Q: How does an antibody grip a surface where exposed hydrophobic side chains and backbone groups lie among charges of both signs? That is the problem posed by this site on the bacterial molybdenum cofactor biosynthesis protein MoaD.

The target sequence: MEIKVRLFATLREGRGKELMISLDDHPTTQMIIDQLNIKKEDVAILLINGRDGALDRVLEKTDVVSLFPPVGGG

The starting antibody Fv: VH: QVQLQESGPGLVKPSETLSLTCTVSGGSISFNVWSWIRQPPGKGLEWIGYIDSTGKAIYNPSLKSRVTISVDTAKNQFSLNLNSVTAADTAVYYCARVIAFLQGDELYIAWLEVWGQGTPVTVSS VL: DIVMTQSPLSLPVTPGEPASMSCRSSQSVLNSEGTSLLDWYLQKPGQSPQLLIYLASNRASGVSDRFSGSGSGTNFTLKISRVEAEDVGVYYCMQSLQLPFTFGPGTKVDIK

The predicted pose of the binder on its target:
Amino acid sequence: MEIKVRLFATLREGRGKELMISLDDHPTTQMIIDQLNIKKEDVAILLINGRDGALDRVLEKTDVVSLFPPVGGG
Amino acid sequence: QVQLQESGPGLVKPSETLSLTCTVSGGSISFNVWSWIRQPPGKGLEWIGYIDSTGKAIYNPSLKSRVTISVDTAKNQFSLNLNSVTAADTAVYYCARVIAFLQGDELYIAWLEVWGQGTPVTVSS
Amino acid sequence: DIVMTQSPLSLPVTPGEPASMSCRSSQSVLNSEGTSLLDWYLQKPGQSPQLLIYLASNRASGVSDRFSGSGSGTNFTLKISRVEAEDVGVYYCMQSLQLPFTFGPGTKVDIK
Repeated sequence: MEIKVRLFATLREGRGKELMISLDDHPTTQMIIDQLNIKKEDVAILLINGRDGALDRVLEKTDVVSLFPPVGGG
Repeated sequence: QVQLQESGPGLVKPSETLSLTCTVSGGSISFNVWSWIRQPPGKGLEWIGYIDSTGKAIYNPSLKSRVTISVDTAKNQFSLNLNSVTAADTAVYYCARVIAFLQGDELYIAWLEVWGQGTPVTVSS
Repeated sequence: DIVMTQSPLSLPVTPGEPASMSCRSSQSVLNSEGTSLLDWYLQKPGQSPQLLIYLASNRASGVSDRFSGSGSGTNFTLKISRVEAEDVGVYYCMQSLQLPFTFGPGTKVDIK
């Protein structure tokens, strides 16, 4: 199953803006973070289909995951 | 489903620091935005600030010089410190989960979807 | 800061009848995509606020379809098609386009 992943700001460095990630059946957002070698502490916000509040769910192949780093400066 | 509970002292002396903790259950604090809001007796609501799980906080300018919000991901908690309190800081204090959404390429930090029960704090000598 | 105003401040209602209240912002709360970052909360007596409507017109999960939100930019309306006793409380609007987030003063809904 391939999942579309959008990366923002500093997460794009060395990875690009958009990726297709191949995952086994019943993929999770944690598997995406692990496969991209992104540290959990470098992700402030994770969205599924442009919205947070998505429950701990198995991803579908039409899903788009977006990852955001901590917003710069105070 | 996510639940929030405020805790801390209900009585704080003037000039001291108000310290509150919000405990998150039924979900992870990570990858989310968390806010403090307050309500003086018989009055409306005032947004205090919010924090992401990496520790990056943004504050209401009206309180910025006195307020610190922090997060402890290991305990699944976030906290409020308000320094140099006066009677004007007497209020019910709420914690809440803030929803973010993406529209186009822009991230918006927007509505307060889940609220704690609130904890009353009185500032009095 | 964006100043939010609400009217009426006090709204006596009769169960079974419709009710309507308004929220106005001192400047537009539209984002560049045409979405109004305006939300409605209900605070029932002795309870914390709860989300009713987000982004002007979307009902939150579990909210009765008796509630509807409308408006754009600077003028917003919340309607209750048939008031029930459980609808008593203070209704707040909030804008989230600009920091700081700001709430209106509330409309207190009471049974006549």

A: It has to cover the nonpolar patches while giving any buried polar group a partner. Every structure and binding outcome here is computed, with nothing measured. Numbering runs sequentially along each chain; antibody residues are marked VH or VL, and unmarked residues belong to the target. Each variant is compared with the parent sequence, the best design up to that point.

Q: Suppose we introduce VH Asn32→Lys. What happens to binding?

A: Predicted binding increases. In CDR-H1, the asparagine only grazes Ala44 and Asp52, whereas the lysine forms a backbone-to-backbone hydrogen bond with Ala44. VH Asp52 also gains a hydrogen bond to the Val71 backbone. Since any residue here has a backbone, the benefit may come from how the loops settle. This becomes the parent sequence.

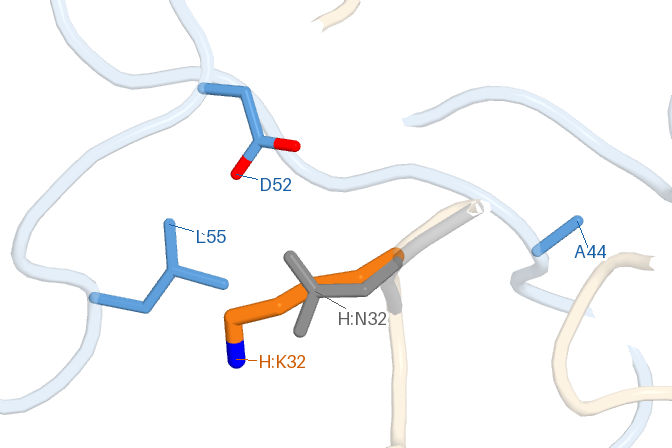
VH Asn32→Lys near Ala44, Asp52 and Leu55, with the old side chain gray, the new one orange and target residues blue. The close-ups each come from a single predicted structure, whose polar contacts are dashed; the discussion ignores those that don't recur across predictions.

Q: How does VH Ile58→Tyr alter recognition of the target?

A: Predicted recognition is essentially unchanged. This CDR-H2 isoleucine rests against Gly72; tyrosine adds contact with Val71 and a hydrogen bond to the Gly72 backbone. However, VH Asp52 loses its hold on Val71, so gains and losses may cancel. The parent sequence stays.

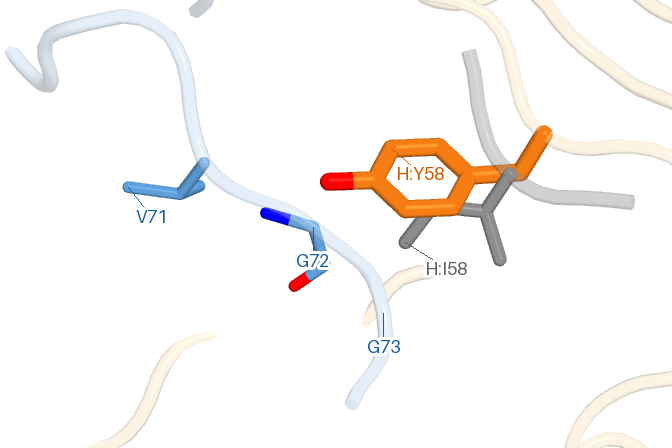
VH Ile58→Tyr beside Val71, Gly72 and Gly73.

Q: What would VH Phe31→Leu/Leu102→Phe do to target engagement?

A: Engagement is probably much weaker. In CDR-H1, VH Phe31 lies against Ile33, Lys40, Val43, Leu46 and Leu55; leucine gives up the first two and adds Ala44. In CDR-H3, phenylalanine keeps the contacts of VH Leu102 with Phe8 and Phe68 but loses its backbone hydrogen bond with Gly50. Either substitution could be responsible, and neither is kept.

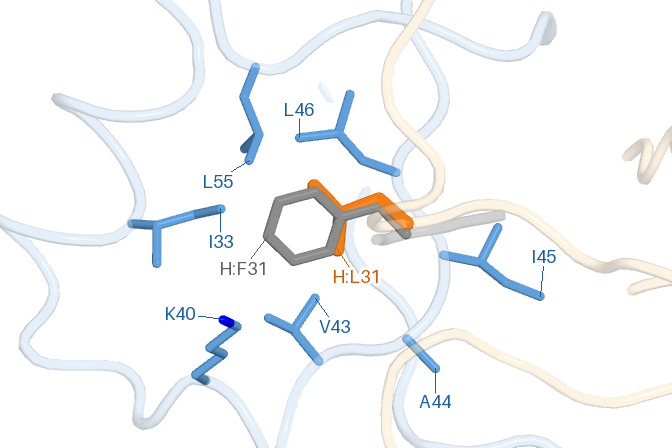
VH Phe31→Leu among Ile33, Lys40, Val43, Leu46 and Leu55.

Q: If we make VH Val33→Ile, what happens to binding?

A: Predicted binding stays put. Both side chains meet Ile45 from CDR-H1, so the extra carbon finds no new partner. VH Lys32 gains a hydrogen bond to the Gly53 backbone, while VH Ala100 loses one with Asp52. Valine remains.

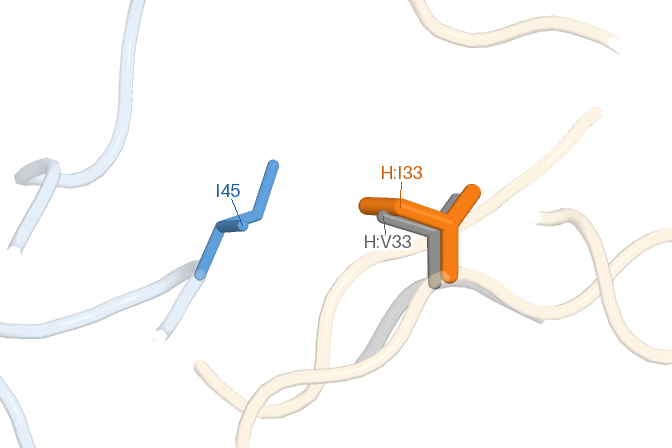
VH Val33→Ile next to Ile45.

Q: How does VH Asp52→Met/Lys56→Ile affect recognition?

A: Recognition worsens in the prediction. Methionine keeps contact with Ala44 and Val71 and adds Ile45, but loses the aspartate's hydrogen bond to the Val71 backbone. Isoleucine only brushes Pro70 and Val71, where lysine lay against Pro70 and Gly72. Making CDR-H2 greasier in this way seems not to repay those losses, so the pair is dropped.

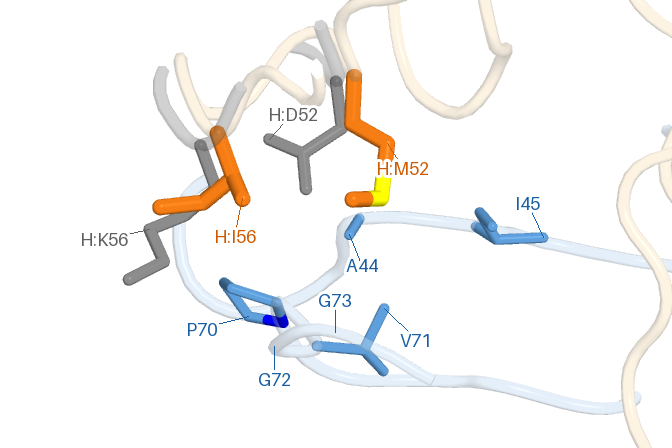
VH Asp52→Met/Lys56→Ile near Ala44, Ile45, Pro70, Val71 and Gly72.

Q: Predict the consequence of VH Leu107→Phe for engagement.

A: Probably far weaker engagement. Both residues touch Ile45 and Phe68, but elsewhere in CDR-H3, VH Ala100 loses its backbone bond with Asp52 and VH Ile99 loses contact with that same residue. The rigid ring may fit poorly and displace the loop. Leucine stays.

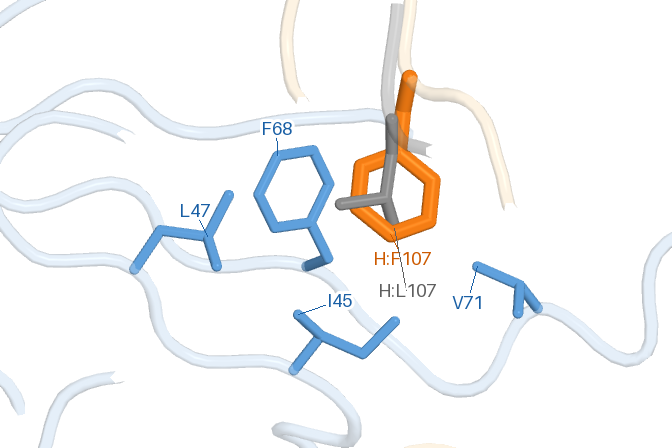
VH Leu107→Phe beside Ile45, Leu47, Phe68 and Val71.

Q: What happens to binding with VH Ala100→Asp?

A: Predicted binding decreases sharply. Alanine touches Ile45 and pairs its backbone with that of Asp52. Aspartate still touches Ile45, but loses the hydrogen bond and brings a negative charge close to Asp52. Repulsion and extra bulk plausibly both count against it, and it is discarded.

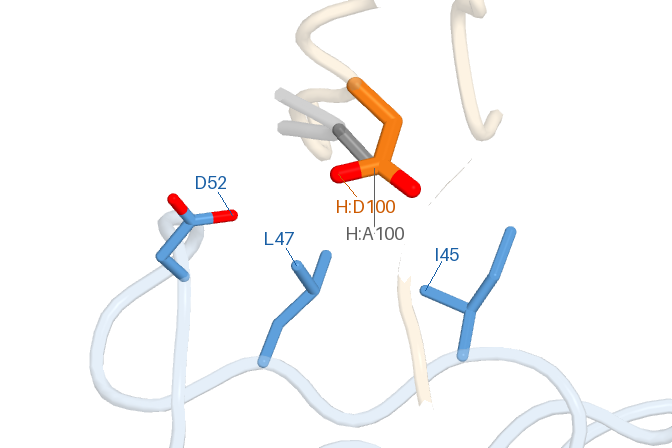
VH Ala100→Asp near Ile45, Leu47 and Asp52.

Q: How does VH Phe31→Lys change recognition?

A: Modelled recognition becomes much worse. Lysine hydrogen-bonds to the backbones of Lys40 and Val43 and still touches Val43 and Leu46, but abandons Ile33 and Leu55. The new bonds apparently cannot compensate for placing a charge at this hydrophobic patch. The parent sequence stands.

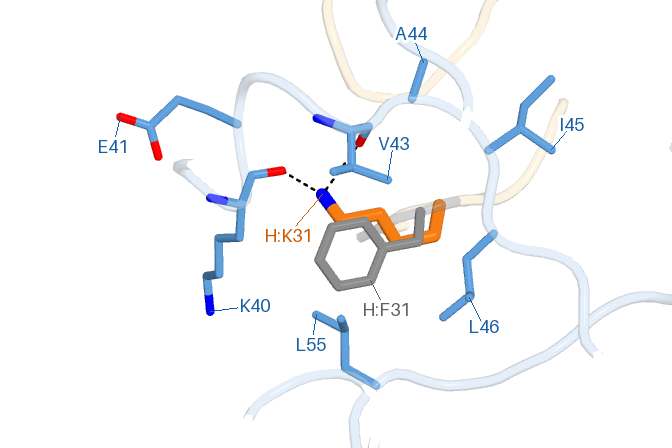
VH Phe31→Lys among Lys40, Val43, Leu46 and Leu55.

Q: What follows for engagement from VH Ala100→Met/Leu107→Val?

A: Engagement is expected to be much weaker. Methionine retains Ile45 but, like aspartate, loses the backbone bond with Asp52, hinting that there is little room here. Valine keeps Phe68 yet no longer reaches Ile45. Their separate costs are unknown, and neither is adopted.

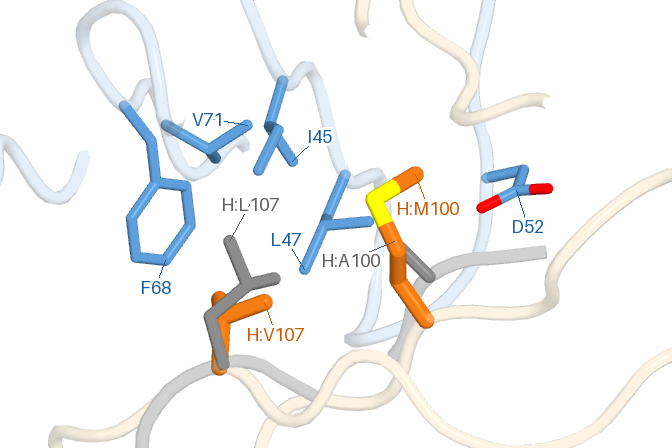
VH Ala100→Met/Leu107→Val near Ile45, Leu47, Asp52 and Phe68.

Q: Suppose we introduce VH Ser53→Arg/Leu102→Val. What happens to binding?

A: Predicted binding decreases. In CDR-H2, serine scarcely meets Val43 and Ala44, while arginine rests on Ala44 and hydrogen-bonds to the Lys40 and Val43 backbones. Valine keeps Phe8 and Phe68 and adds Leu47, but loses the bond with Gly50. That loss may matter, although the pairing prevents a firm attribution. The parent sequence is retained.

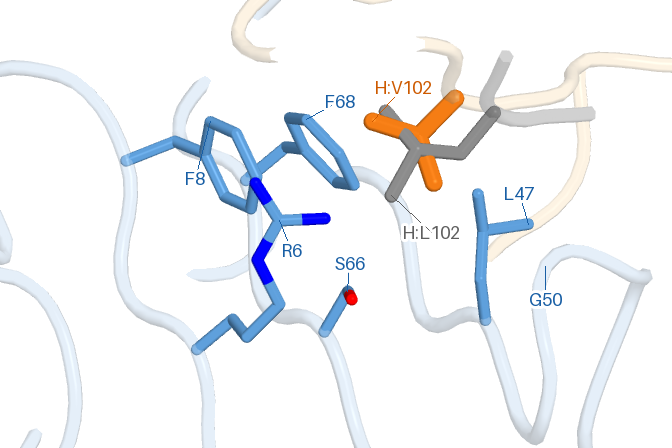
VH Leu102→Val beside Phe8, Leu47, Gly50 and Phe68.

Q: How does VH Phe31→Asp alter recognition?

A: Predicted recognition worsens. Of the patch that phenylalanine covers, aspartate touches only Leu46. A short, charged side chain is probably a poor cover for this nonpolar surface, though the contacts do not explain why it costs less than lysine. It is not carried forward.

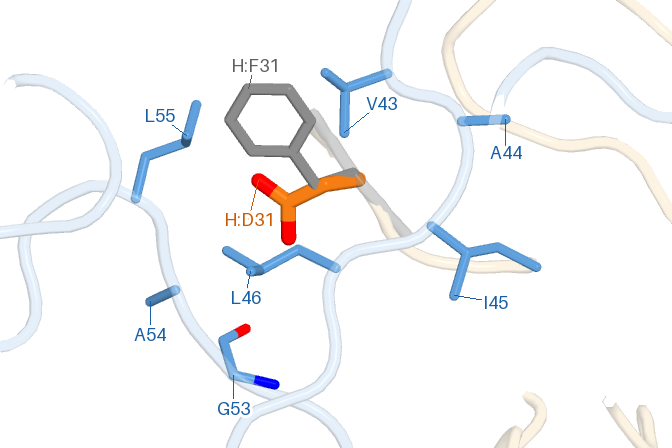
VH Phe31→Asp near Val43, Leu46 and Leu55.

Q: Predict the consequence of VH Ile99→Gly for engagement.

A: Probably stronger engagement. Isoleucine presses against Asp52, which glycine hardly touches. VH Lys32 gains a hydrogen bond to the Gly53 backbone, but two salt bridges disappear, VH Arg97 with Asp52 and VH Glu113 with Arg51, and VH Glu113 ends up near the like charge of Asp52. The contacts do not readily explain the gain; glycine may relieve crowding or free the CDR-H3 backbone. This is the new parent sequence.

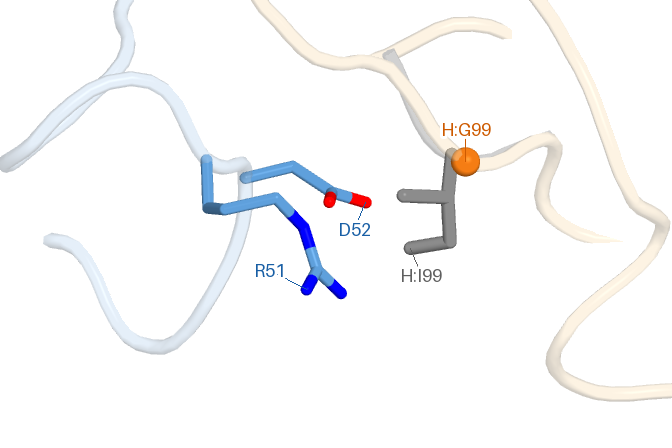
VH Ile99→Gly next to Arg51 and Asp52.

Q: What happens to binding with the reversion VH Lys32→Asn?

A: Predicted binding stays about level. Asparagine loses the lysine's bond to Gly53 and only skims Ala44, Asp52 and Leu55, while VH Arg97 regains its salt bridge with Asp52. The earlier advantage of lysine thus seems to depend on the surrounding sequence. Lysine remains in place.

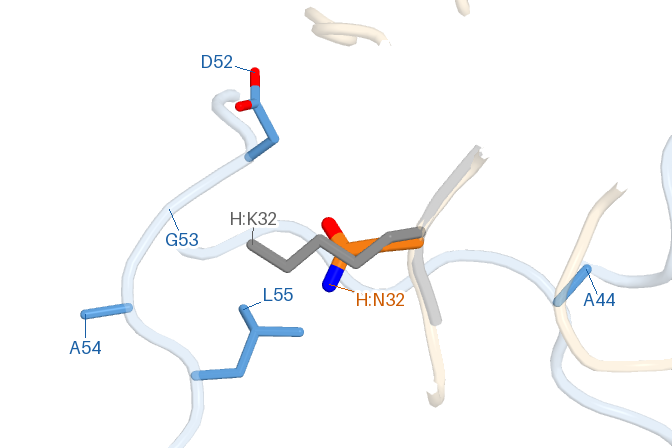
VH Lys32→Asn near Ala44, Asp52, Gly53 and Leu55.

Q: How does VH Ile58→Leu affect recognition?

A: Recognition is about the same in the model. Leucine settles against Gly72, which isoleucine now only grazes. As with tyrosine, closer contact here appears to earn little, and isoleucine stays.

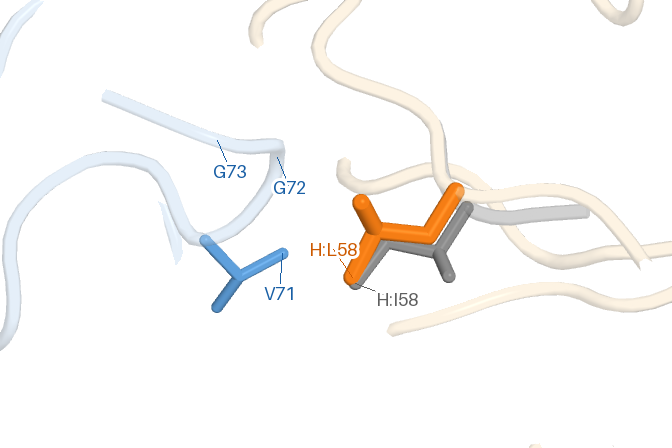
VH Ile58→Leu beside Val71, Gly72 and Gly73.

Q: What would VH Leu102→Phe/Gly104→Ser do to engagement?

A: Engagement is probably much weaker. Phenylalanine touches Phe8, Leu47 and Phe68 but again lacks the bond with Gly50, and serine loses the glycine's faint contact with Arg6. The VH Ala100 backbone bond with Asp52 also goes. Either substitution could distort CDR-H3, so neither can be singled out, and both are dropped.

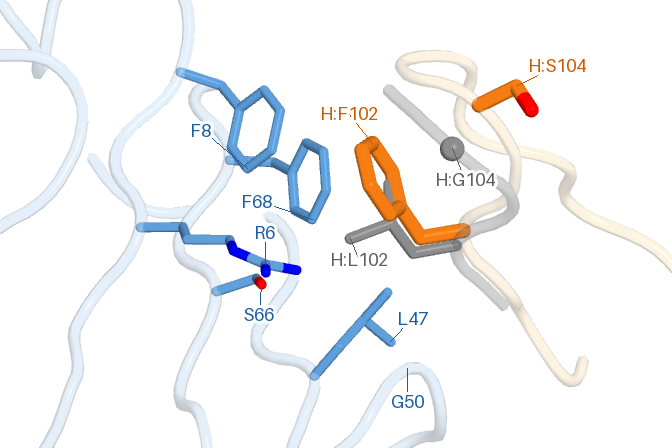
VH Leu102→Phe/Gly104→Ser near Arg6, Phe8, Leu47, Gly50 and Phe68.

Q: If we introduce VH Phe31→Leu/Glu106→Arg, what happens to binding?

A: Predicted binding increases. Leucine keeps Val43, Leu46 and Leu55, giving up Ile33, Lys40, Ile45 and a backbone bond with Leu46. In CDR-H3, neither glutamate nor arginine makes lasting contact with the target. The contacts therefore do not account for the gain, and neither substitution can be credited alone. Leucine is evidently tolerated here, which casts more suspicion on VH Leu102→Phe in their earlier pairing. Both substitutions enter the parent sequence.

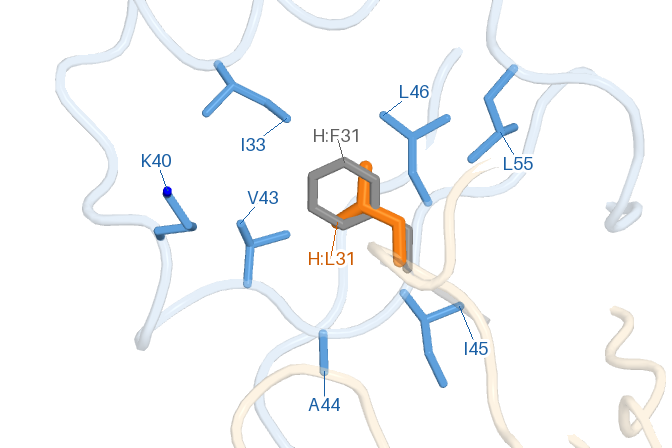
VH Phe31→Leu among Ile33, Lys40, Val43, Ile45, Leu46 and Leu55.

Q: How does VH Asp105→Ser alter recognition?

A: Predicted recognition worsens greatly. This CDR-H3 aspartate forms a salt bridge with Arg6, while serine merely brushes Phe8. No other contact change stands out, suggesting that the charge pair is an important anchor. Aspartate stays.

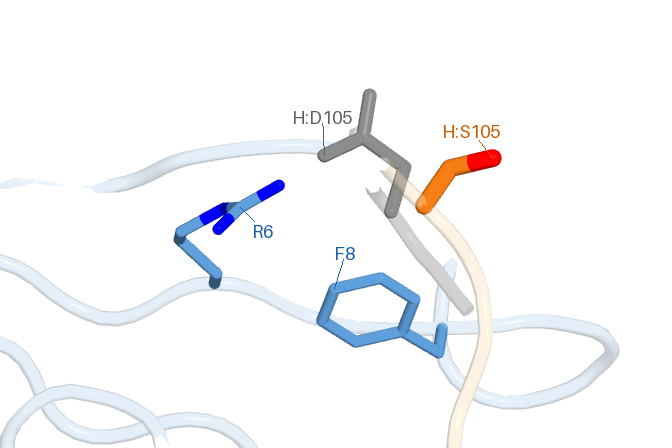
VH Asp105→Ser beside Arg6 and Phe8.

Q: Predict the consequence of VH Lys32→Leu for engagement.

A: Probably no real change. Leucine keeps contact with Leu55 but loses the bond to Gly53. Meanwhile VH Leu31 gains Ile33 and a backbone bond with Leu46, and VH Arg97 pairs with Asp52, perhaps offsetting the loss. The parent sequence stands.

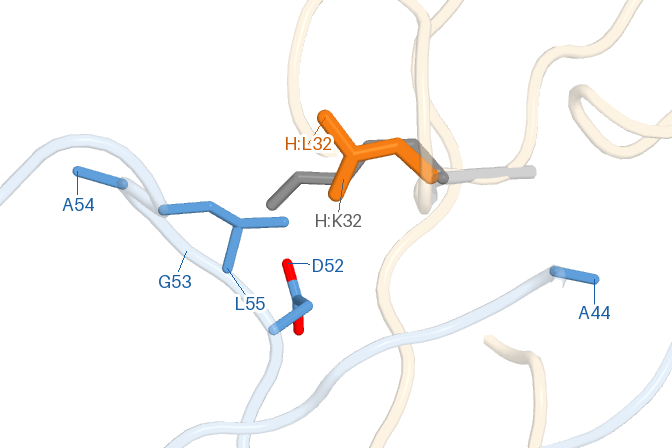
VH Lys32→Leu near Asp52, Gly53 and Leu55.

Q: Which design comes out best?

A: The one carrying VH Phe31→Leu/Asn32→Lys/Ile99→Gly/Glu106→Arg. It is predicted to bind far better than the starting antibody, with a confidently modelled interface.

Its sequence: VH: QVQLQESGPGLVKPSETLSLTCTVSGGSISLKVWSWIRQPPGKGLEWIGYIDSTGKAIYNPSLKSRVTISVDTAKNQFSLNLNSVTAADTAVYYCARVGAFLQGDRLYIAWLEVWGQGTPVTVSS VL: DIVMTQSPLSLPVTPGEPASMSCRSSQSVLNSEGTSLLDWYLQKPGQSPQLLIYLASNRASGVSDRFSGSGSGTNFTLKISRVEAEDVGVYYCMQSLQLPFTFGPGTKVDIK

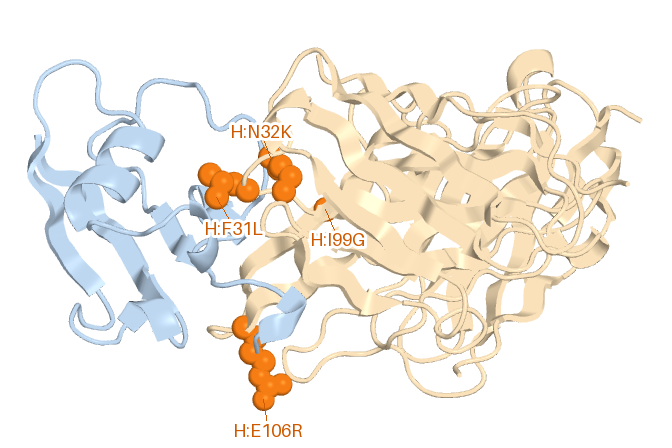
The final complex, with the target pale blue, the antibody pale orange and side chains that differ from the start as orange spheres.

Q: What does this target want from a binder?

A: The predictions favor a hydrophobic interface held in register by backbone hydrogen bonds and a salt bridge, supplied mostly by VH. In CDR-H3, they favor aspartate at VH 105 facing Arg6, leucine at VH 107 against Ile45 and Phe68, and small residues by Asp52: glycine at VH 99 and alanine at VH 100. Leucine at VH 102 covers Phe8 and Phe68 and bonds with Gly50, and looks worth keeping, though it is only ever replaced alongside another substitution.

They also favor a hydrophobic residue at VH 31 over Val43, Leu46 and Leu55, and retaining VH Asp52 and VH Lys56 together near Pro70, Val71 and Gly72. VH 32, 33 and 58 tolerate the alternatives tried. What they disfavor is a charge at VH 31, an acid at VH 100, losing the partner of Arg6, and bulkier side chains that disturb the backbone bonds of CDR-H3.